# Refining a minibinder against NusA

The target is the probable transcription termination protein NusA from Halobacteria.

Target sequence: MAVTLDDDARQYLATFEEVTGATGIDCVPEERDERDTSSGASAGTDAAHSSGVEHDGGNENTTATGDVESRHSDRLVIVVERGQMGEAIGPEGQTIQQLEDRLGRSIRLVENADDPESFVANAFAPAAVYNVTISENDDTVAYVEVADADRGIAIGSGGRTIETARTLAARHFEIDDIQLI

Starting binder: QSRAYREARRLIREVRRIPDARRRYRRARRTLAGYLRAGDREAASIFLYLFKQLYPDDPEMSRIARSYRRRLRRQ

Here is the predicted structure of the unmutated complex.
Amino acid sequence: MAVTLDDDARQYLATFEEVTGATGIDCVPEERDERDTSSGASAGTDAAHSSGVEHDGGNENTTATGDVESRHSDRLVIVVERGQMGEAIGPEGQTIQQLEDRLGRSIRLVENADDPESFVANAFAPAAVYNVTISENDDTVAYVEVADADRGIAIGSGGRTIETARTLAARHFEIDDIQLI
Amino acid sequence: QSRAYREARRLIREVRRIPDARRRYRRARRTLAGYLRAGDREAASIFLYLFKQLYPDDPEMSRIARSYRRRLRRQ
């Protein structure tokens, strides 16, 4: 289950651990579903640009595009060691707010888990996941049972929540796909 | 295994089932009042974090969070 961290991820996790005191397991940029960005020949175009919670948590601007050197505010997803979500969030959310201020990025936290079913369910929090079933026919697929009212939250704007969950599940448990049922 | 995190997720799921916004707000206030009485700052912080993820643009949820933070500082 060890994942490979690039230089940017290692630096983000070092800052995370310095600010929060919690242990960071992984850090990836939040992904987008490419179906929402049908620009020419370019694939992998990002469209999300999020404000930090410290200014206007309810009014996010999602027009981020580009690569590492652009000033896009794509949200970072940090996988936090089990039992340390409270420490990472901090009193009244002050610790996570401080981290977002330091990094200039919005942060989404996912709690780590030792088993793939729990890990996949955590990747969809706070959407209400009732069950996760792993099928290992030709591919390994996680079937995630989500409350009907929460399907939009589980997918996320531009697919960013489910695509991020797919990335994490592949990285940590070699799961090939996730399907909402 | 974070008991506070699992419990907050469970309570959030219960609040999500309430279709009427006024009743959701009342349940959220009651939950936070319970955490305040119990002195369980960790659980309250996690609960509020999860609420922000669910209702980022809801001004009443922001108002609830601010009211809770003021009461907490008085302790």

All structures and binding outcomes here are computed predictions, not measurements.

## Round 1

The starting binder is the first template, the design to beat. How does it fare with p.Lys52His + p.Leu54Ala in helix 3, where Leu54 rests against target Pro126 and Ile153 and Lys52 has no lasting contact?

It ranks worse, and the variant cannot be placed reliably. Alanine may be too small to cover that hydrophobic patch, though neither mutation is tested alone.

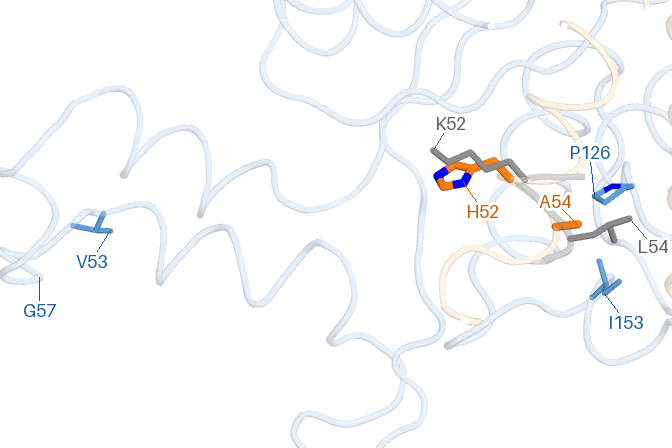
The p.Lys52His + p.Leu54Ala sites, with old side chains gray, new ones orange, and target residues, including Pro126 and Ile153, blue. Here and below, any dashes link polar atoms that lie close in one sampled model; the discussion ignores those that don't recur across predictions.

## Round 2

What follows from p.Tyr5Met + p.Tyr49Met + p.Gln53Ile? In helix 1, Tyr5 meets target Met85 and Glu111. In helix 3, Gln53 touches target Pro126, while Tyr49 lies against target Ile89 and Leu109, hydrogen-bonding to the latter's backbone.

The variant ranks far worse, with no dependable binding arrangement. Methionine lacks tyrosine's ring and hydroxyl, so losing the Tyr49 interactions is one plausible cause.

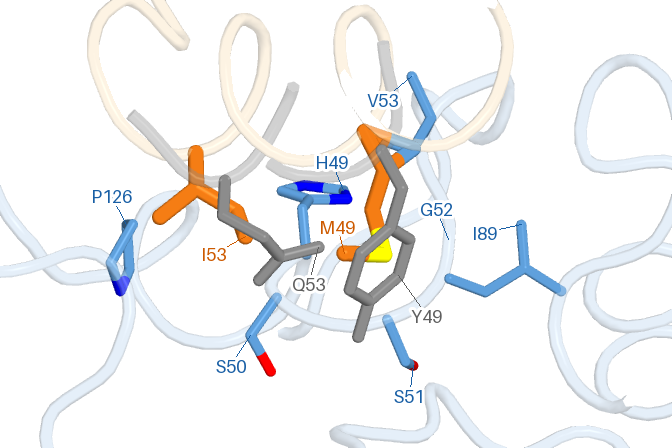
The p.Tyr49Met + p.Gln53Ile sites with target residues including Ile89 and Pro126.

## Round 3

Does p.Tyr5Met + p.Arg9Asn + p.Leu72Lys help? Besides Tyr5, it replaces Arg9 in helix 1, which hydrogen-bonds to target Asn122 and touches Ala125, and Leu72 in helix 4, which grazes target Glu92.

This combination ranks worse, and its placement is uncertain. Shorter asparagine may miss arginine's partners, but the effects cannot be separated.

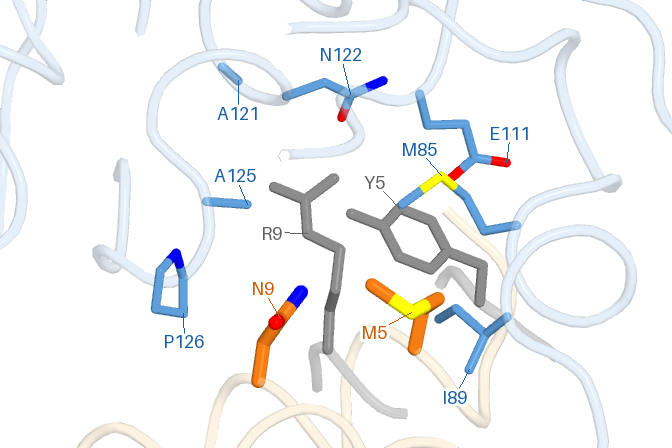
The p.Tyr5Met + p.Arg9Asn sites with target Met85, Glu111, Asn122 and Ala125.

## Round 4

What does p.Leu11Lys + p.Tyr25His + p.Ser45Asp do? Ser45 in helix 3 hydrogen-bonds to the backbone of target Gly90 and Glu92. Leu11 (helix 1) and Tyr25 (helix 2) have no regular target partner.

The design ranks better and becomes the template. Asp45 sits against target Gly90 and Pro91 and keeps the Glu92 backbone bond, while binder Arg69 gains a salt bridge to Glu92. A carboxylate accepts backbone hydrogen bonds well and may suit this loop, although the other mutations, still without contacts, could act indirectly.

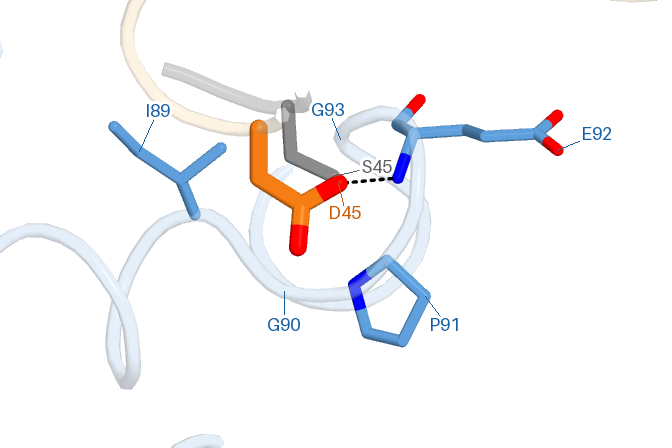
The p.Ser45Asp site with target Gly90, Pro91 and Glu92.

## Round 5

Can p.Ile12Leu + p.Met61Val matter, when neither Ile12 in helix 1 nor Met61 in helix 4 consistently touches the target?

Yes: it ranks better, and both mutations are kept. Leu12 just brushes target Pro126, and Val61 remains unengaged. Binder Arg9 gains a hydrogen bond to the target's Ala127 backbone, and binder Arg73 a salt bridge to target Glu92. Subtle repacking of the helices might be responsible.

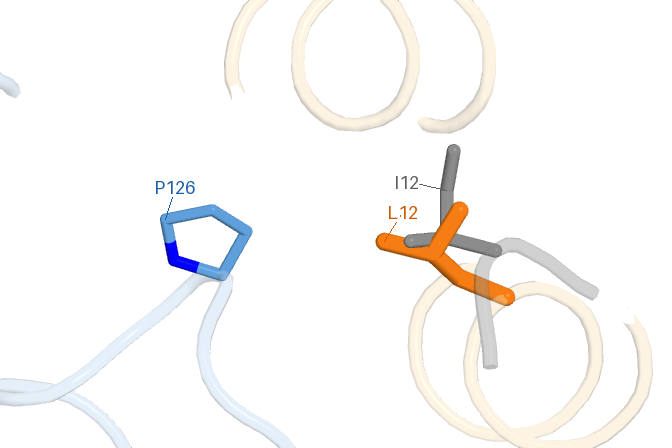
The p.Ile12Leu site with target Pro126.

## Round 6

How does p.Ser2Tyr + p.Arg13Glu + p.Arg16His compare? Ser2, in the opening loop, touches target Gly83 and hydrogen-bonds to Glu111. In helix 1, Arg13 meets target Ala128, and Arg16 bonds to the target's Ala149 backbone and salt-bridges to Asp150.

It ranks worse. Tyr2 shifts to target Arg82, Glu13 scarcely reaches Ala128, and His16 hydrogen-bonds to Asp150 without the salt bridge. Binder Leu50 also leaves target Pro126. Removing positive charge near Asp150 probably contributes.

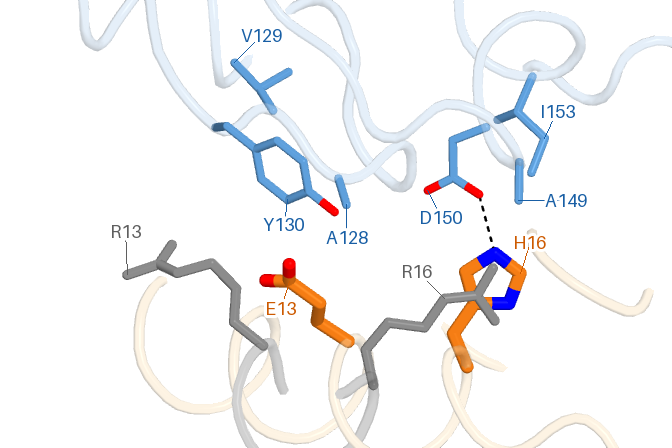
The p.Arg13Glu + p.Arg16His sites with target Ala128, Ala149 and Asp150.

## Round 7

What about p.Gln1Met + p.His25Arg? Terminal Gln1 skims target Arg82, Glu111, Asn112, Ser118 and Asn122, while His25 has no stable contact.

The result ranks far worse. Met1 skims only Glu111 and Asn122, Arg25 finds no partner, and binder Arg73 loses its bridge to target Glu92. These modest differences do not explain so large a drop.

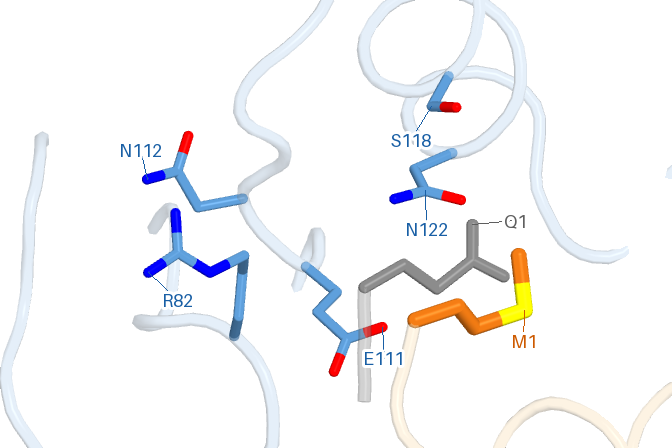
The p.Gln1Met site with target Arg82, Glu111 and Asn122.

## Round 8

Where does p.Gln53Tyr + p.Arg73Asn land, given that Gln53 now only grazes target Pro126 and Arg73, in helix 4, salt-bridges to target Glu92?

It ranks worse than the template. Tyr53 lies against target Arg108 and Pro126, but Asn73 disengages, and binder Arg9 loses target Ala125 and Ala127. Those losses may outweigh the added packing.

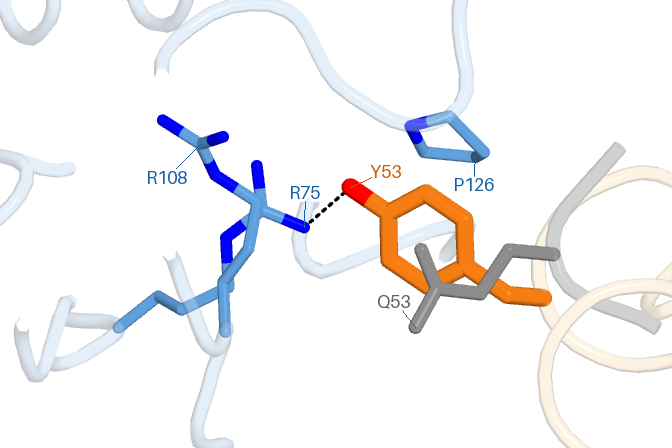
The p.Gln53Tyr site with target Arg75, Arg108 and Pro126.

## Round 9

What happens with p.Tyr5Asn + p.Gln53Ile, replacing the ring on target Met85 and Glu111 and the glutamine grazing target Pro126?

The ranking is about the same, so the template stays. Asn5 hydrogen-bonds to Glu111, Ile53 settles against Pro126, and binder Ile46 picks up Met85, though binder Arg9 loses its backbone bond. Gains and losses appear to balance, suggesting that position 5 can manage without a ring.

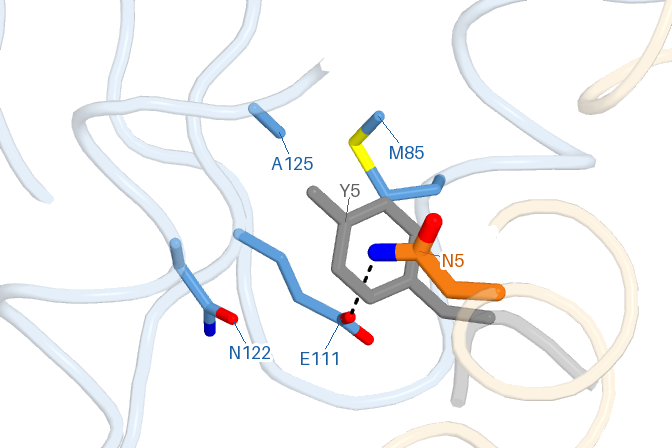
The p.Tyr5Asn site with target Met85 and Glu111.

## Round 10

How does p.Glu7Asp + p.Arg69Asn fare? Glu7 in helix 1 has no persistent contact, while Arg69 in helix 4 leans on target Glu92 and forms a salt bridge with it.

Ranking better, this becomes the template. Asn69 still touches Glu92 without the bridge, and Asp7 remains unengaged. Binder Tyr5 gains target Asn122 and binder Ile46 gains target Met85, while binder Asp45 releases Pro91 and Glu92. Perhaps Arg73 already satisfies Glu92's charge and the binder sits more snugly elsewhere, but neither mutation is isolated.

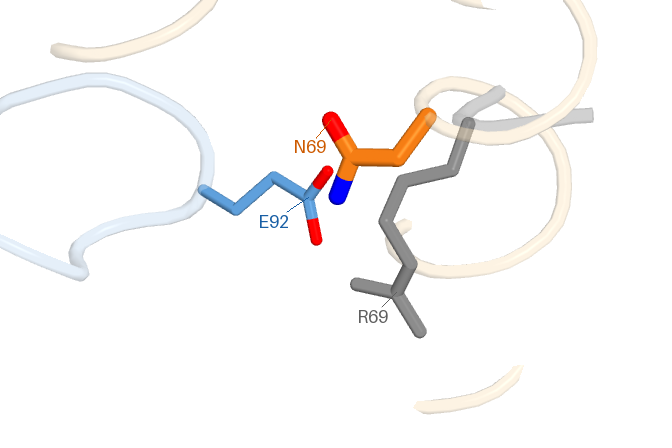
The p.Arg69Asn site with target Glu92.

## Round 11

What is the effect of p.Ile46Leu + p.Gln53Ile in helix 3, where Ile46 covers target Met85, Gly86 and Ile89 and Gln53 meets target Pro126?

The pair ranks far worse. Both residues keep their partners, but binder Tyr5 loses target Asn122, and binder Arg9 trades Ala125 and Ala127 for Asn122. Because Ile53 is tolerated in round 9, leucine's different branching is the likelier cause, although the background differs.

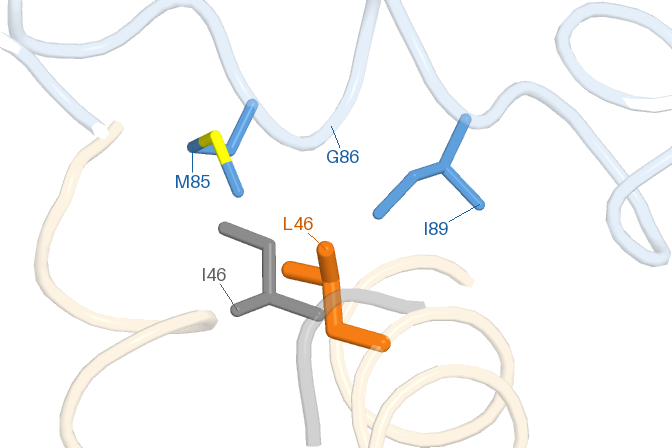
The p.Ile46Leu site with target Met85, Gly86 and Ile89.

## Round 12

How does helix 3 respond to p.Arg41Ala + p.Tyr49Phe + p.Gln53Gly? Arg41 touches target Pro91, Gln53 touches target Pro126, and Tyr49 holds target Ile89 and Leu109, with its backbone hydrogen bond.

The design ranks far worse and has no trustworthy placement. All three mutations trim interface side chains, and glycine may also loosen the helix, so the blame could be shared.

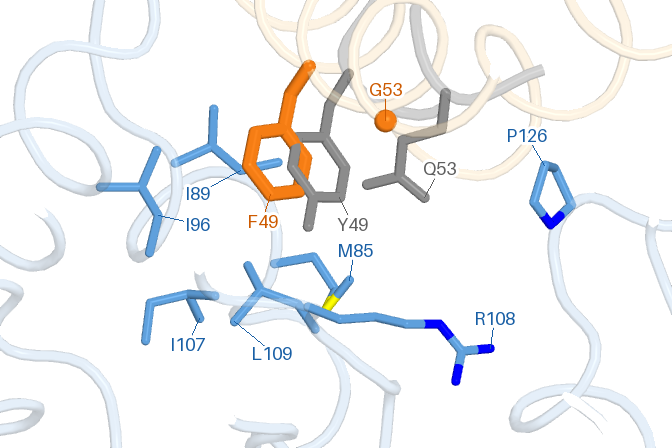
The p.Tyr49Phe + p.Gln53Gly sites with target Ile89, Leu109 and Pro126.

## Round 13

What comes of p.Ile46Met + p.Lys52Gln + p.Leu54Gln? Ile46 sits on target Met85, Gly86 and Ile89, Leu54 sits on target Pro126, and Lys52 has no regular partner.

This set ranks far worse, leaving the binding geometry unresolved. Flexible methionine and polar Gln54 probably fit these nonpolar surfaces less well.

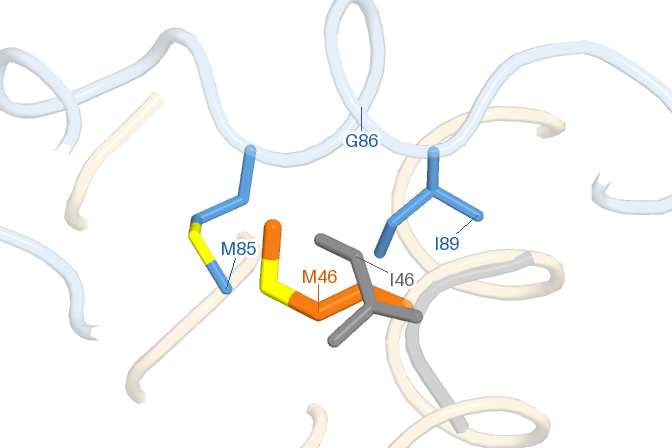
The p.Ile46Met site with target Met85, Gly86 and Ile89.

## Round 14

Does p.Glu42Phe + p.Pro56Phe change the ranking? Glu42 in helix 3 rests on target Gly86, and loop residue Pro56 makes no lasting contact.

It ranks far worse. Phe42 still meets Gly86, Phe56 finds no partner, and binder Ser2 loses its hydrogen bond to target Glu111. The contacts explain little; losing a negative charge or a loop-stiffening proline might matter.

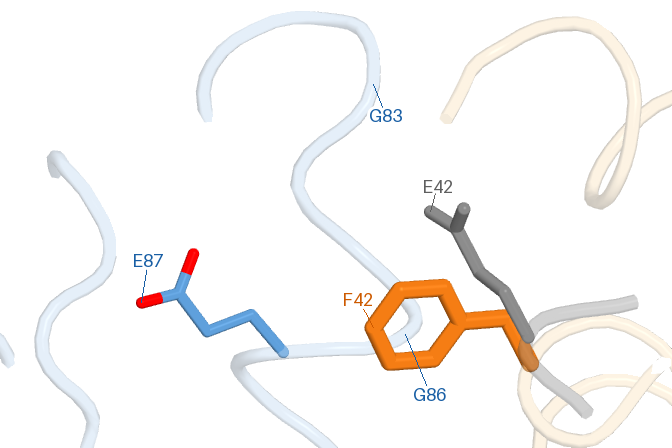
The p.Glu42Phe site with target Gly83, Gly86 and Glu87.

## Round 15

What about p.Gln1Trp + p.Glu42Arg, with Gln1 now brushing target Arg82 and Gly83, and Glu42 against target Gly86?

The variant ranks far worse, and no reliable arrangement emerges. Together with round 14, this hints that position 42 favors glutamate, though the bulky Trp1 could also be responsible.

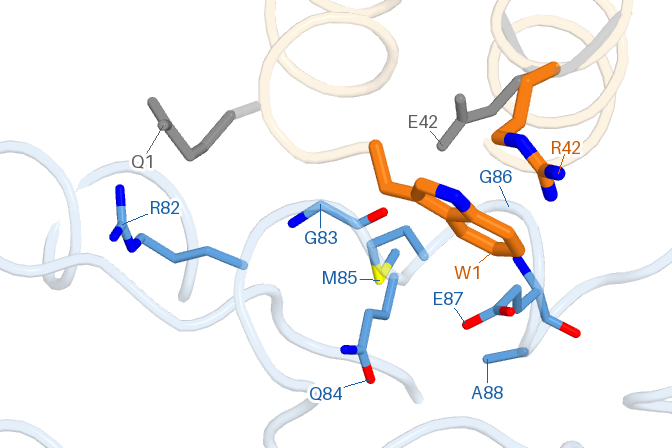
The p.Gln1Trp + p.Glu42Arg variant laid onto the template's pose, with target Arg82, Gly83 and Gly86.

## Round 16

How does p.Tyr5Phe + p.Arg16Glu compare? Tyr5 contacts target Met85, Glu111 and Asn122, while Arg16 engages the target's Ala149 backbone and pairs with Asp150.

This version ranks worse. Phe5 retains all three partners, whereas Glu16 puts a negative charge beside Asp150. Repulsion in place of a salt bridge is the likely explanation.

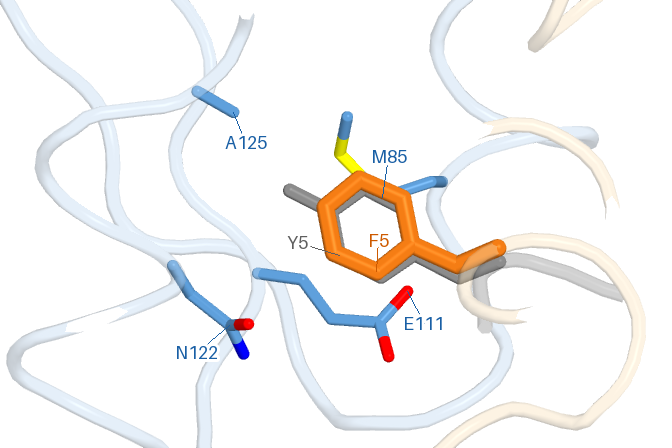
The p.Tyr5Phe site with target Met85, Glu111 and Asn122.

## Round 17

What does p.Arg9Met + p.Arg13Pro do to helix 1? Arg9 touches target Ala125 and bonds to the Ala127 backbone, and Arg13 lies along target Ala128 and Tyr130.

The design ranks worse. Met9 keeps Ala125 but lacks the hydrogen bond, Pro13 disengages, and binder Arg16 no longer nestles against target Asp150. Proline may also distort the helix.

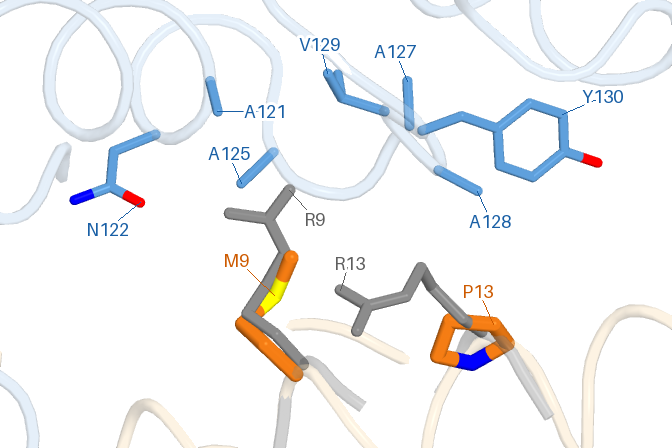
The p.Arg9Met + p.Arg13Pro sites with target Ala125, Ala127, Ala128 and Tyr130.

## Round 18

Where does p.Glu42Thr + p.Tyr49Phe land? Glu42 meets target Gly86, and Tyr49 combines contact with target Ile89 and Leu109 with a bond to the Leu109 backbone.

It ranks far worse. Thr42 hardly reaches Gly86, while Phe49 keeps Ile89 but exchanges Leu109 for target Ile96. Every variant lacking the Tyr49 hydroxyl drops sharply, suggesting that it anchors helix 3, though it is never removed alone.

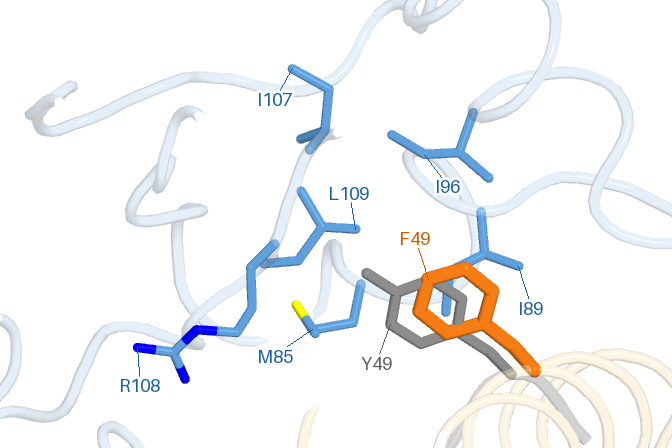
The p.Tyr49Phe site with target Ile89, Ile96 and Leu109.

## What the predictions favor

The round 10 design is the best overall, ranking far better than the start, with a confidently predicted interface. It carries p.Glu7Asp + p.Leu11Lys + p.Ile12Leu + p.Tyr25His + p.Ser45Asp + p.Met61Val + p.Arg69Asn.

Final binder: QSRAYRDARRKLREVRRIPDARRRHRRARRTLAGYLRAGDREAADIFLYLFKQLYPDDPEVSRIARSYNRRLRRQ

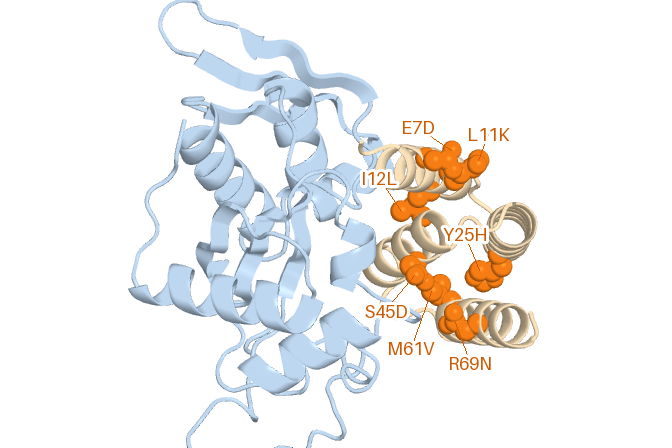
The final complex, with the target pale blue, the binder pale orange, and side chains that differ from the start as orange spheres.

On binder helix 3, the predictions favor beta-branched Ile46 against target Met85, Gly86 and Ile89, Tyr49 with its hydroxyl for the target's Leu109 backbone, and Glu42 beside target Gly86. Nonpolar Leu50 and Leu54 join Gln53 around target Pro126.

On helix 1, they favor long arginines: Arg9 for the target's Ala127 backbone, Arg13 for Ala128 and Tyr130, and Arg16 for Asp150. Binder Ser2 and Tyr5 engage target Glu111, though asparagine can serve at position 5. On helix 4, neutral Asn69 and positive Arg73 suit target Glu92.

Because the mutations come in groups, these preferences are inferences. The predictions disfavor negative charge facing target Asp150, reshaping binder Ile46, replacing Glu42, removing the Tyr49 hydroxyl, making position 54 small or polar, and putting glycine or proline in the contact helices. Each improvement leaves that central interface intact and adjusts its edges or the residues behind it.